# Mutating a nanobody against archaeal Alba

The nanobody covered one face of a helix on Alba, an archaeal DNA/RNA-binding protein, along with a lysine-bearing loop and the edge of an acidic stretch near the N-terminus. All structures and binding effects here were computed, and would need experiments to confirm them.

Target: MSKTLPETEIDDGFEDEEPAPNIVRIGKKPTMNYVVACVTLFNTGVPDVMVRARGQSINKAVETVEMLRRAFFKNVQIHLVNIGTEEVQREDGSIASLSTIEITLGN

Starting nanobody: EVQLVESGGGLVQAGGSLRLSCAASGFTVSTKNMYWYRQAPGKEREWVAAILRSGATYYADSVKGRFTISRDNSKNTVYLQMNSLKPEDTAVYYCNVDVKLPGRPEEHYWGQGTQVTVSS

Backbone model:
């Protein structure tokens, strides 16, 4: 058993089981798995895909988008980049502030 | 329980061929995107190939034209046919899948890996 992150367990349920609807949330997987997730969503015919990440995953979000554009869907447009801050509760009850990024892609 | 078991690695001379197998249990391979990765000594694990649940296939530039990913749904197994092997293909090869099981968080699973050694 190697799959479950406490802070992503609830959120990851949305990403894999239900297309809510077009969001790819970056976590611990290798970058290429996220690239393929984006490809899969675009291949279902959705017009837009949002790549969302926070904290240490932000660089991987950028890598994912750039690899997708360079290697798979060269005509994909970056429609919006939104940055922000999110507060998350750690297991000990303390609150952490994490930077966030949302990159919206159109095909 | 999700499990991936790779096999088929070994020692082969440059120019030779090997077929790797990834036997899966705990999920149906045709319902998931499946991946091969490899890791050479002293290097980061790198992506090699993917087969999407649709059947579409993708390859890293370094192996395109030489490697073929495929699956046999009746055996619940994914394959990597490696032709025209080069010494730089020497690595441990890993099968990988992301699976969300009911009542559990999404997890990414790796097999134990199978060693491929290509001699000059």
């Amino acid at each position: 058993m190697s799959k479950t992150l406490p802070e992503t367990e609830i959120d990851d349920g949305f990403e894999d089981e239900e297309p809510a609807p077009n969001i790819v949330r970056i976590g611990k997987k290798p970058t290429m798995n996220y690239v393929v997730a984006c490809v899969t969503l675009f291949n279902t015919g959705v017009p837009d895909v949002m790549v969302r990440a926070r904290g240490q995953s932000i660089n991987k979000a950028v890598e994912t988008v750039e690899m997708l554009r360079r290697a798979f869907f060269k005509n994909v447009q970056i429609h919006l980049v939104n940055i922000g801050t999110e507060e998350v509760q750690r297991e000990d009850g303390s609150i952490a502030s994490l930077s966030t990024i949302e990159i919206t892609l159109g095909n | 329980e999700v499990q991936l078991v790779e096999s088929g690695g070994g020692l082969v001379q440059a120019g030779g061929s090997l077929r790797l197998s990834c036997a899966a249990s705990g999920f149906t391979v045709s319902t998931k995107n499946m991946y091969w990765y490899r890791q050479a000594p002293g290097k980061e694990r790198e992506w090699v190939a993917a087969i999407l649940r649709s059947g579409a296939t993708y390859y890293a530039d370094s192996v395109k034209g030489r490697f073929t990913i495929s699956r046999d749904n009746s055996k619940n197994t994914v394959y990597l046919q490696m032709n025209s092997l080069k010494p730089e293909d020497t690595a441990v090869y890993y099968c990988n899948v992301d699976v969300k099981l009911p009542g559990r968080p999404e997890e990414h699973y790796w097999g134990q890996g199978t060693q491929v050694t290509v001699s000059s």

Residues were numbered sequentially along each chain, without an antibody numbering scheme. At the start, the nanobody's Asn33, Tyr35, Leu52 and Tyr58 lay against the target helix, while its Tyr37 and Asn96 hydrogen-bonded to Alba's own Asn33. CDR3 met target Lys28 and Lys29. All mutations were in the nanobody, and each design was compared with the working design, the best up to that point.

## p.Tyr58Ile

The p.Tyr58Ile design gave a predicted gain and became the working design. In CDR2, tyrosine had rested on target Val39 and Phe72; isoleucine kept only Phe72 as the pose shifted. A compact hydrophobic side chain may have suited this nonpolar patch, although the contacts alone did not explain the gain.

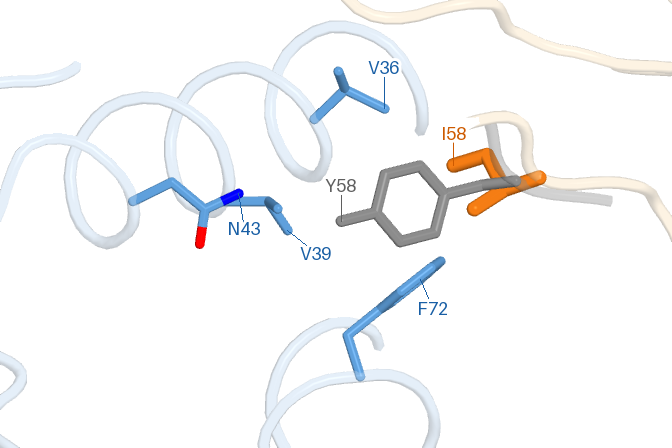
Mutation p.Tyr58Ile near target Val39 and Phe72, with the old side chain gray, the new one orange and target residues blue. The close-ups each come from a single predicted structure, whose polar contacts are dashed; a bond that most other predictions lack is treated as absent in the text.

## p.Asn96Tyr

A large predicted loss followed p.Asn96Tyr. The asparagine, at the base of CDR3, had hydrogen-bonded to target Asn33. With tyrosine, no reliable binding pose emerged, possibly because the ring lacked room.

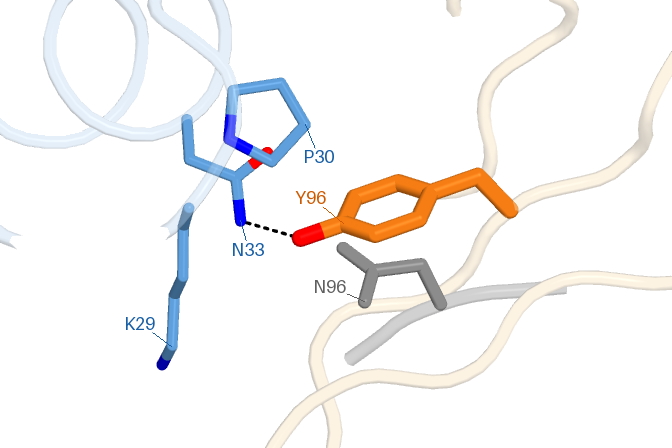
Mutation p.Asn96Tyr near target Lys29, Pro30 and Asn33.

## p.Ala56Leu + p.Lys100Arg + p.Glu106Asp

Together, p.Ala56Leu + p.Lys100Arg + p.Glu106Asp left predicted binding essentially unchanged and were not kept. Neither Leu56 nor Arg100 engaged Alba steadily. The shorter Asp106 gave up glutamate's hydrogen bond to the target Lys29 backbone, but new contacts from binder Asp98 and His108 may have compensated in the shifted pose.

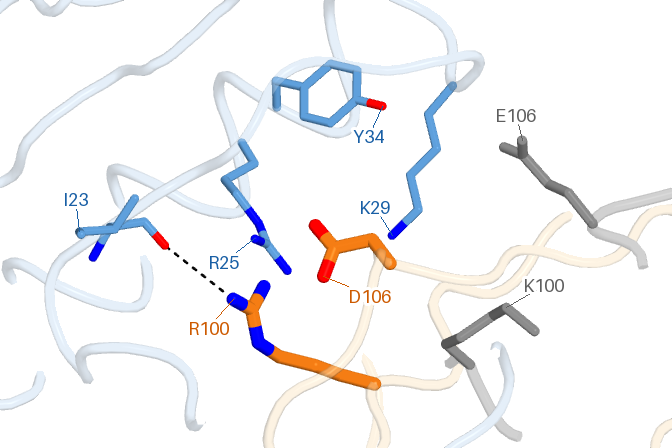
Mutations p.Glu106Asp and p.Lys100Arg near target Arg25, Lys29 and Tyr34, with the old binder overlaid on the new pose.

## p.Ser54Thr + p.Lys100Arg

For p.Ser54Thr + p.Lys100Arg, the result was a predicted gain, and both entered the working design. Thr54 hydrogen-bonded to target Asn43, where serine had had no steady partner. Lys100 had only grazed target Glu15; arginine bonded to its backbone and lay against Asp16, a plausible fit for an acidic loop. The pose also moved, and neither mutation could be credited alone.

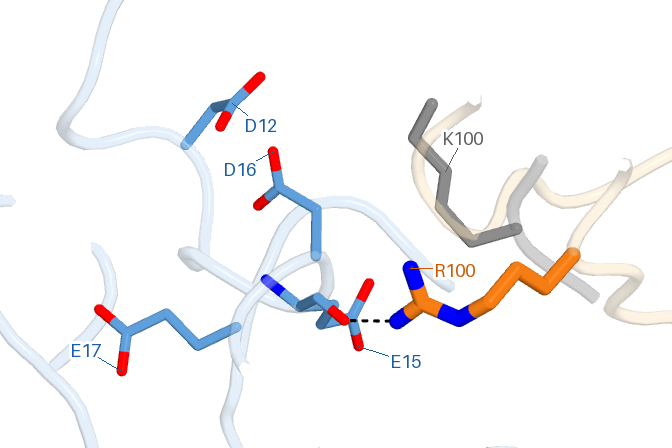
Mutation p.Lys100Arg near target Glu15, Asp16 and Glu17.

## p.Asn33Thr + p.Tyr35Met + p.Ile58Leu

Combining p.Asn33Thr + p.Tyr35Met + p.Ile58Leu produced a large predicted loss. In CDR1, Thr33 lost asparagine's hydrogen bond to target Thr40, and Met35 lost tyrosine's bond to the target Asn33 backbone. Leu58 added contact with target Val39, but binder Leu52 came away from the helix. Nonpolar contact apparently could not make up the difference.

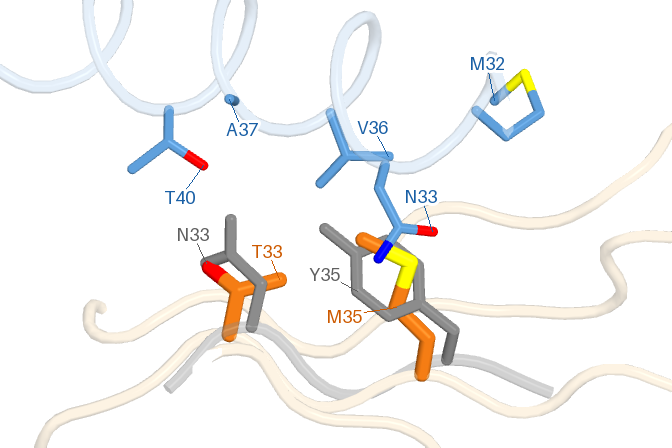
Mutations p.Tyr35Met and p.Asn33Thr near target Asn33, Val36 and Thr40.

## p.Tyr35Arg

With p.Tyr35Arg came a large predicted loss. Tyrosine had covered target Asn33 and Val36, whereas the arginine variant had no dependable pose. A flexible, charged side chain was probably a poor match for this uncharged surface.

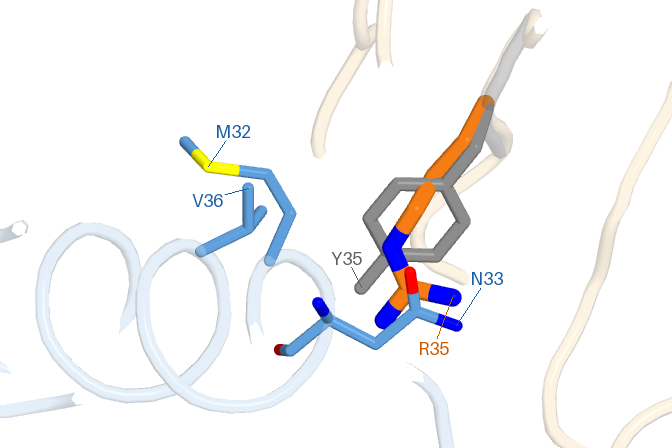
Mutation p.Tyr35Arg overlaid on the earlier pose, near target Met32, Asn33 and Val36.

## p.Tyr35Trp

The p.Tyr35Trp design showed a large predicted loss, with no convincing complex. Tryptophan remained aromatic, but it was wider and lacked tyrosine's hydroxyl, so it may have been unable to preserve the fit against target Asn33 and Val36.

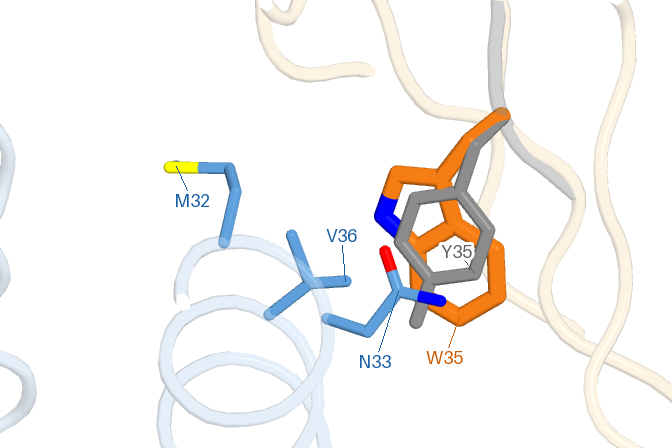
Mutation p.Tyr35Trp overlaid on the earlier pose, near target Met32, Asn33 and Val36.

## p.Leu52Trp

Introducing p.Leu52Trp caused a large predicted loss. This CDR2 leucine had nestled against target Val36, Val39 and Thr40. The variant's placement was uncertain, suggesting that the helix face could not accommodate so bulky a ring.

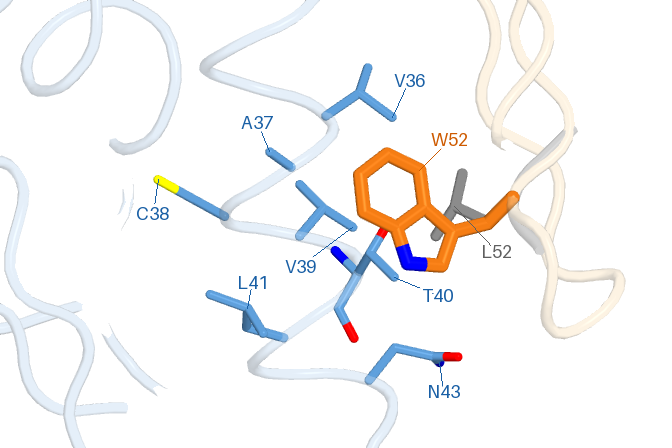
Mutation p.Leu52Trp overlaid on the earlier pose, near target Val36, Val39 and Thr40.

## p.Arg100Tyr + p.Leu101Phe + p.His108Asp

The CDR3 set p.Arg100Tyr + p.Leu101Phe + p.His108Asp yielded a predicted gain and became the working design. Tyr100 gave up arginine's bond to target Glu15 but lay across Asp16 and Pro19. Position 101, previously unengaged, bonded through its backbone to target Asp16, as did binder Arg104. Asp108 dropped histidine's contact with target Lys28 and set a negative charge beside Lys29, while binder Glu106 no longer crowded the like-charged target Glu15. The benefit may have come from reseating the whole loop.

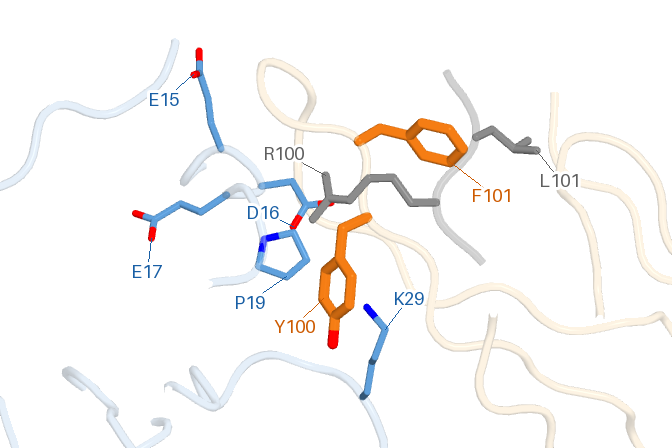
Mutations p.Arg100Tyr and p.Leu101Phe near target Glu15, Asp16 and Pro19.

## p.Asn96Gln

The p.Asn96Gln mutation brought a predicted loss. Glutamine retained the hydrogen bond to target Asn33, but binder Asp98 stopped resting against that residue. As with tyrosine here, extra size may have disturbed a close-fitting polar cluster.

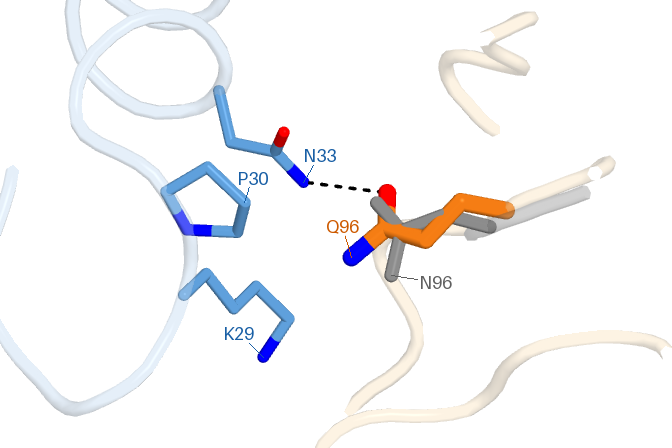
Mutation p.Asn96Gln near target Lys29, Pro30 and Asn33.

## p.Asn33Tyr + p.Pro105Arg + p.Asp108Ser

A large predicted loss resulted from p.Asn33Tyr + p.Pro105Arg + p.Asp108Ser. Tyr33 still bonded to target Thr40, and Arg105 replaced proline's marginal contacts with a salt bridge to target Asp11. However, Ser108 merely brushed target Lys29, and the shifted pose cost binder Tyr35 its hydrogen bond and Leu52 its contact with target Val36. These disruptions seemed to outweigh the peripheral charge pair.

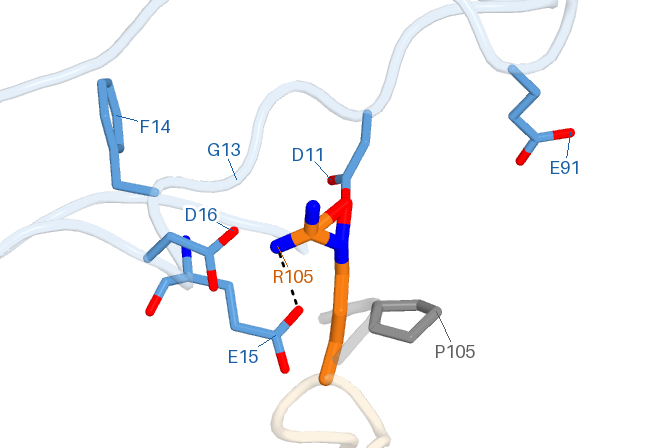
Mutation p.Pro105Arg near target Asp11, Asp16 and Glu91.

## p.Asn33Met + p.Glu107Gln

Pairing p.Asn33Met + p.Glu107Gln led to a predicted loss. Met33 touched target Ala37 in place of Val36 and Thr40, and binder Leu52 and Arg53 also lost helix contacts. Gln107 preserved the backbone bond to target Lys29. Position 33 was the likelier cause, though it was not isolated.

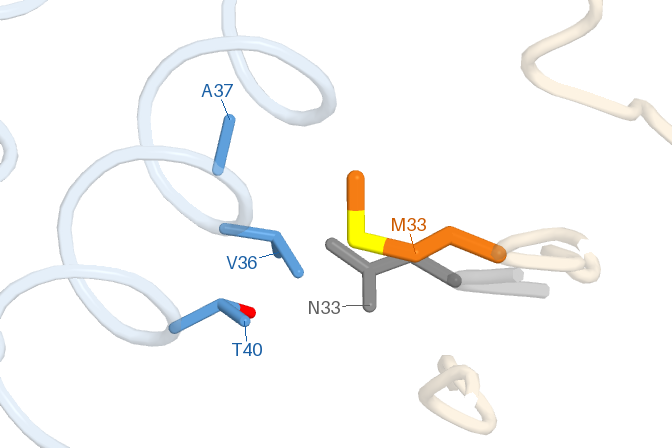
Mutation p.Asn33Met near target Val36, Ala37 and Thr40.

## p.Asn33Ser + p.Arg53Phe

For p.Asn33Ser + p.Arg53Phe, the predicted loss was large. Ser33 hardly reached target Val36 and made no bond to Thr40, perhaps being too short. Phe53 lay on target Thr40 as arginine had, but the pose moved and binder Tyr100 left target Asp16 and Pro19.

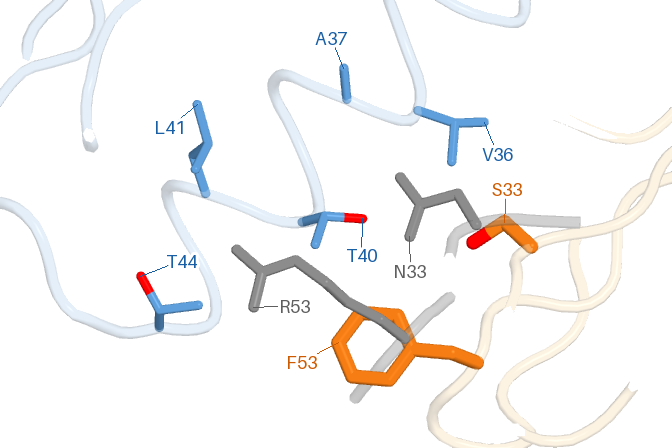
Mutations p.Asn33Ser and p.Arg53Phe near target Val36, Thr40 and Leu41.

## p.Tyr35Arg + p.Leu52Val + p.Phe101Ile

The p.Tyr35Arg + p.Leu52Val + p.Phe101Ile design registered a large predicted loss and lacked a credible pose. The original residues had served both the target helix and Asp16. Arg35 alone had done the same to an earlier design, so little could be learned about the other mutations.

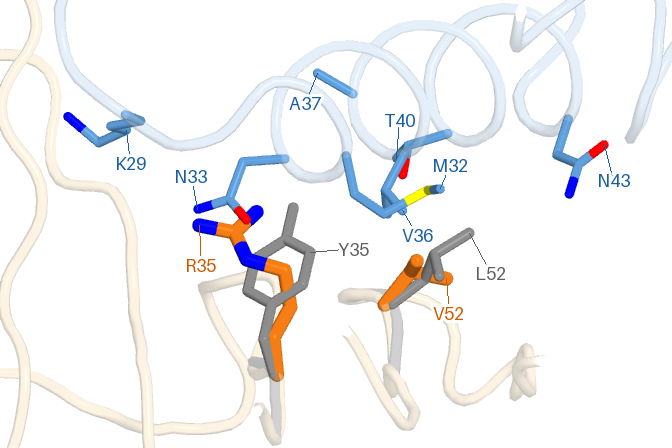
Mutations p.Tyr35Arg and p.Leu52Val overlaid on the earlier pose, near target Asn33, Val36 and Thr40.

## p.Arg104Lys + p.Glu106Met

A predicted loss accompanied p.Arg104Lys + p.Glu106Met. Lys104 lacked arginine's backbone pairing with target Asp16. Glu106 had bonded to target Lys28, whereas methionine moved over to Glu15 and Asp16. Binder Phe101 and Glu107 also lost backbone bonds, suggesting a less favorable arrangement of CDR3.

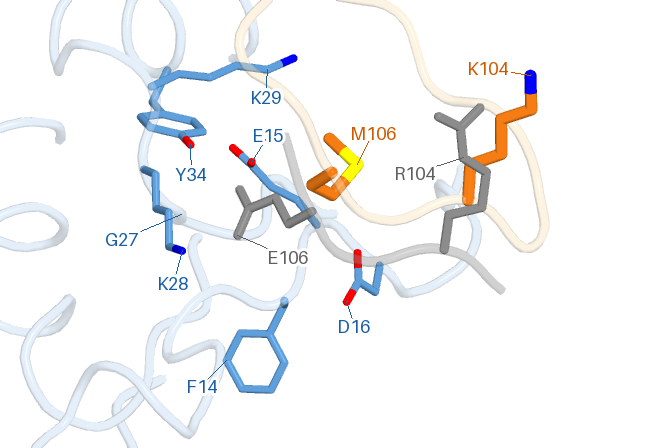
Mutations p.Glu106Met and p.Arg104Lys near target Glu15, Asp16 and Lys28.

## p.Arg53Trp + p.Arg104Thr

Making p.Arg53Trp + p.Arg104Thr gave a predicted loss. Trp53 stayed on target Thr40, but Thr104 lost the backbone link to target Asp16. In the altered pose, binder Ala50 and Ile58 left target Val36, which new contacts from Phe101 to target Ala37 and Leu41 apparently did not offset.

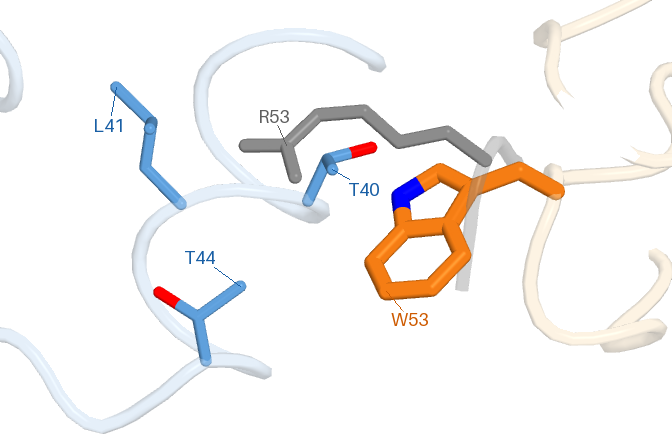
Mutation p.Arg53Trp near target Thr40, Leu41 and Thr44.

## p.Tyr35Phe + p.Val97Ile

The outcome of p.Tyr35Phe + p.Val97Ile was a predicted loss. Phe35 still covered target Asn33 and Val36 but had no hydroxyl for the hydrogen bond. Ile97 gained a backbone bond to target Asn33, which valine had lacked, while binder Asp98 lost its own bond there. The missing hydroxyl plausibly contributed, but it was not tested alone.

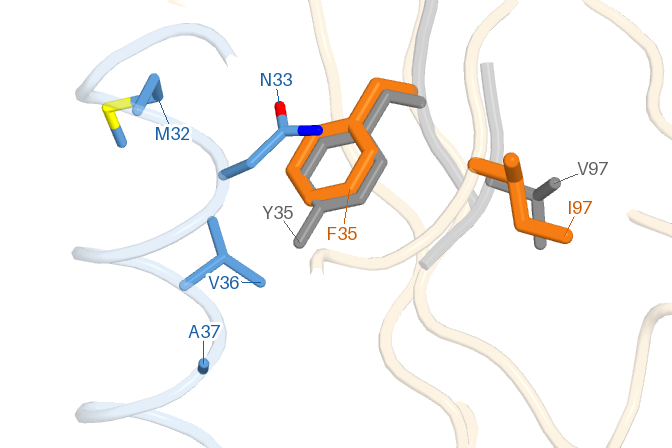
Mutations p.Tyr35Phe and p.Val97Ile near target Asn33 and Val36.

## What the predictions favored against Alba

The best design carried p.Ser54Thr + p.Tyr58Ile + p.Lys100Tyr + p.Leu101Phe + p.His108Asp. It showed a large predicted gain over the start, with a confidently modelled interface, although Thr54 no longer bonded to target Asn43.

Final nanobody: EVQLVESGGGLVQAGGSLRLSCAASGFTVSTKNMYWYRQAPGKEREWVAAILRTGATIYADSVKGRFTISRDNSKNTVYLQMNSLKPEDTAVYYCNVDVYFPGRPEEDYWGQGTQVTVSS

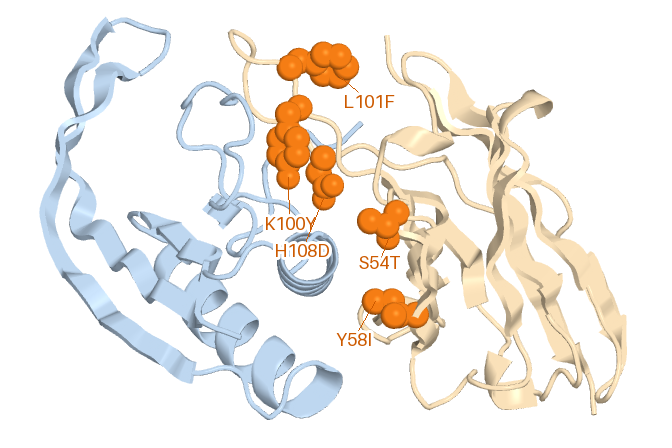
The final complex, with Alba pale blue, the nanobody pale orange and side chains differing from the start as orange spheres.

On the helix, the predictions favored a close polar fit around target Asn33, supplied by binder Tyr35, Tyr37, Asn96 and Asp98, with binder Asn33 bonding to target Thr40. They favored moderately sized aliphatic side chains, Leu52 and Ile58, over the patch formed by target Val36, Thr40 and Phe72.

In CDR3, they favored aromatic residues at 100 and 101, backbone bonds from Phe101 and Arg104 to target Asp16, and acidic residues at 106 and 108 beside target Lys28 and Lys29. These preferences came from combined mutations and were less certain individually.

The predictions argued against extra bulk at binder positions 52 and 96, and against replacing Tyr35. Every design that changed binder Asn33 or Arg104 also gave a predicted loss, though always alongside other mutations. New peripheral contacts were generally a poor trade for loosening the hold on the helix.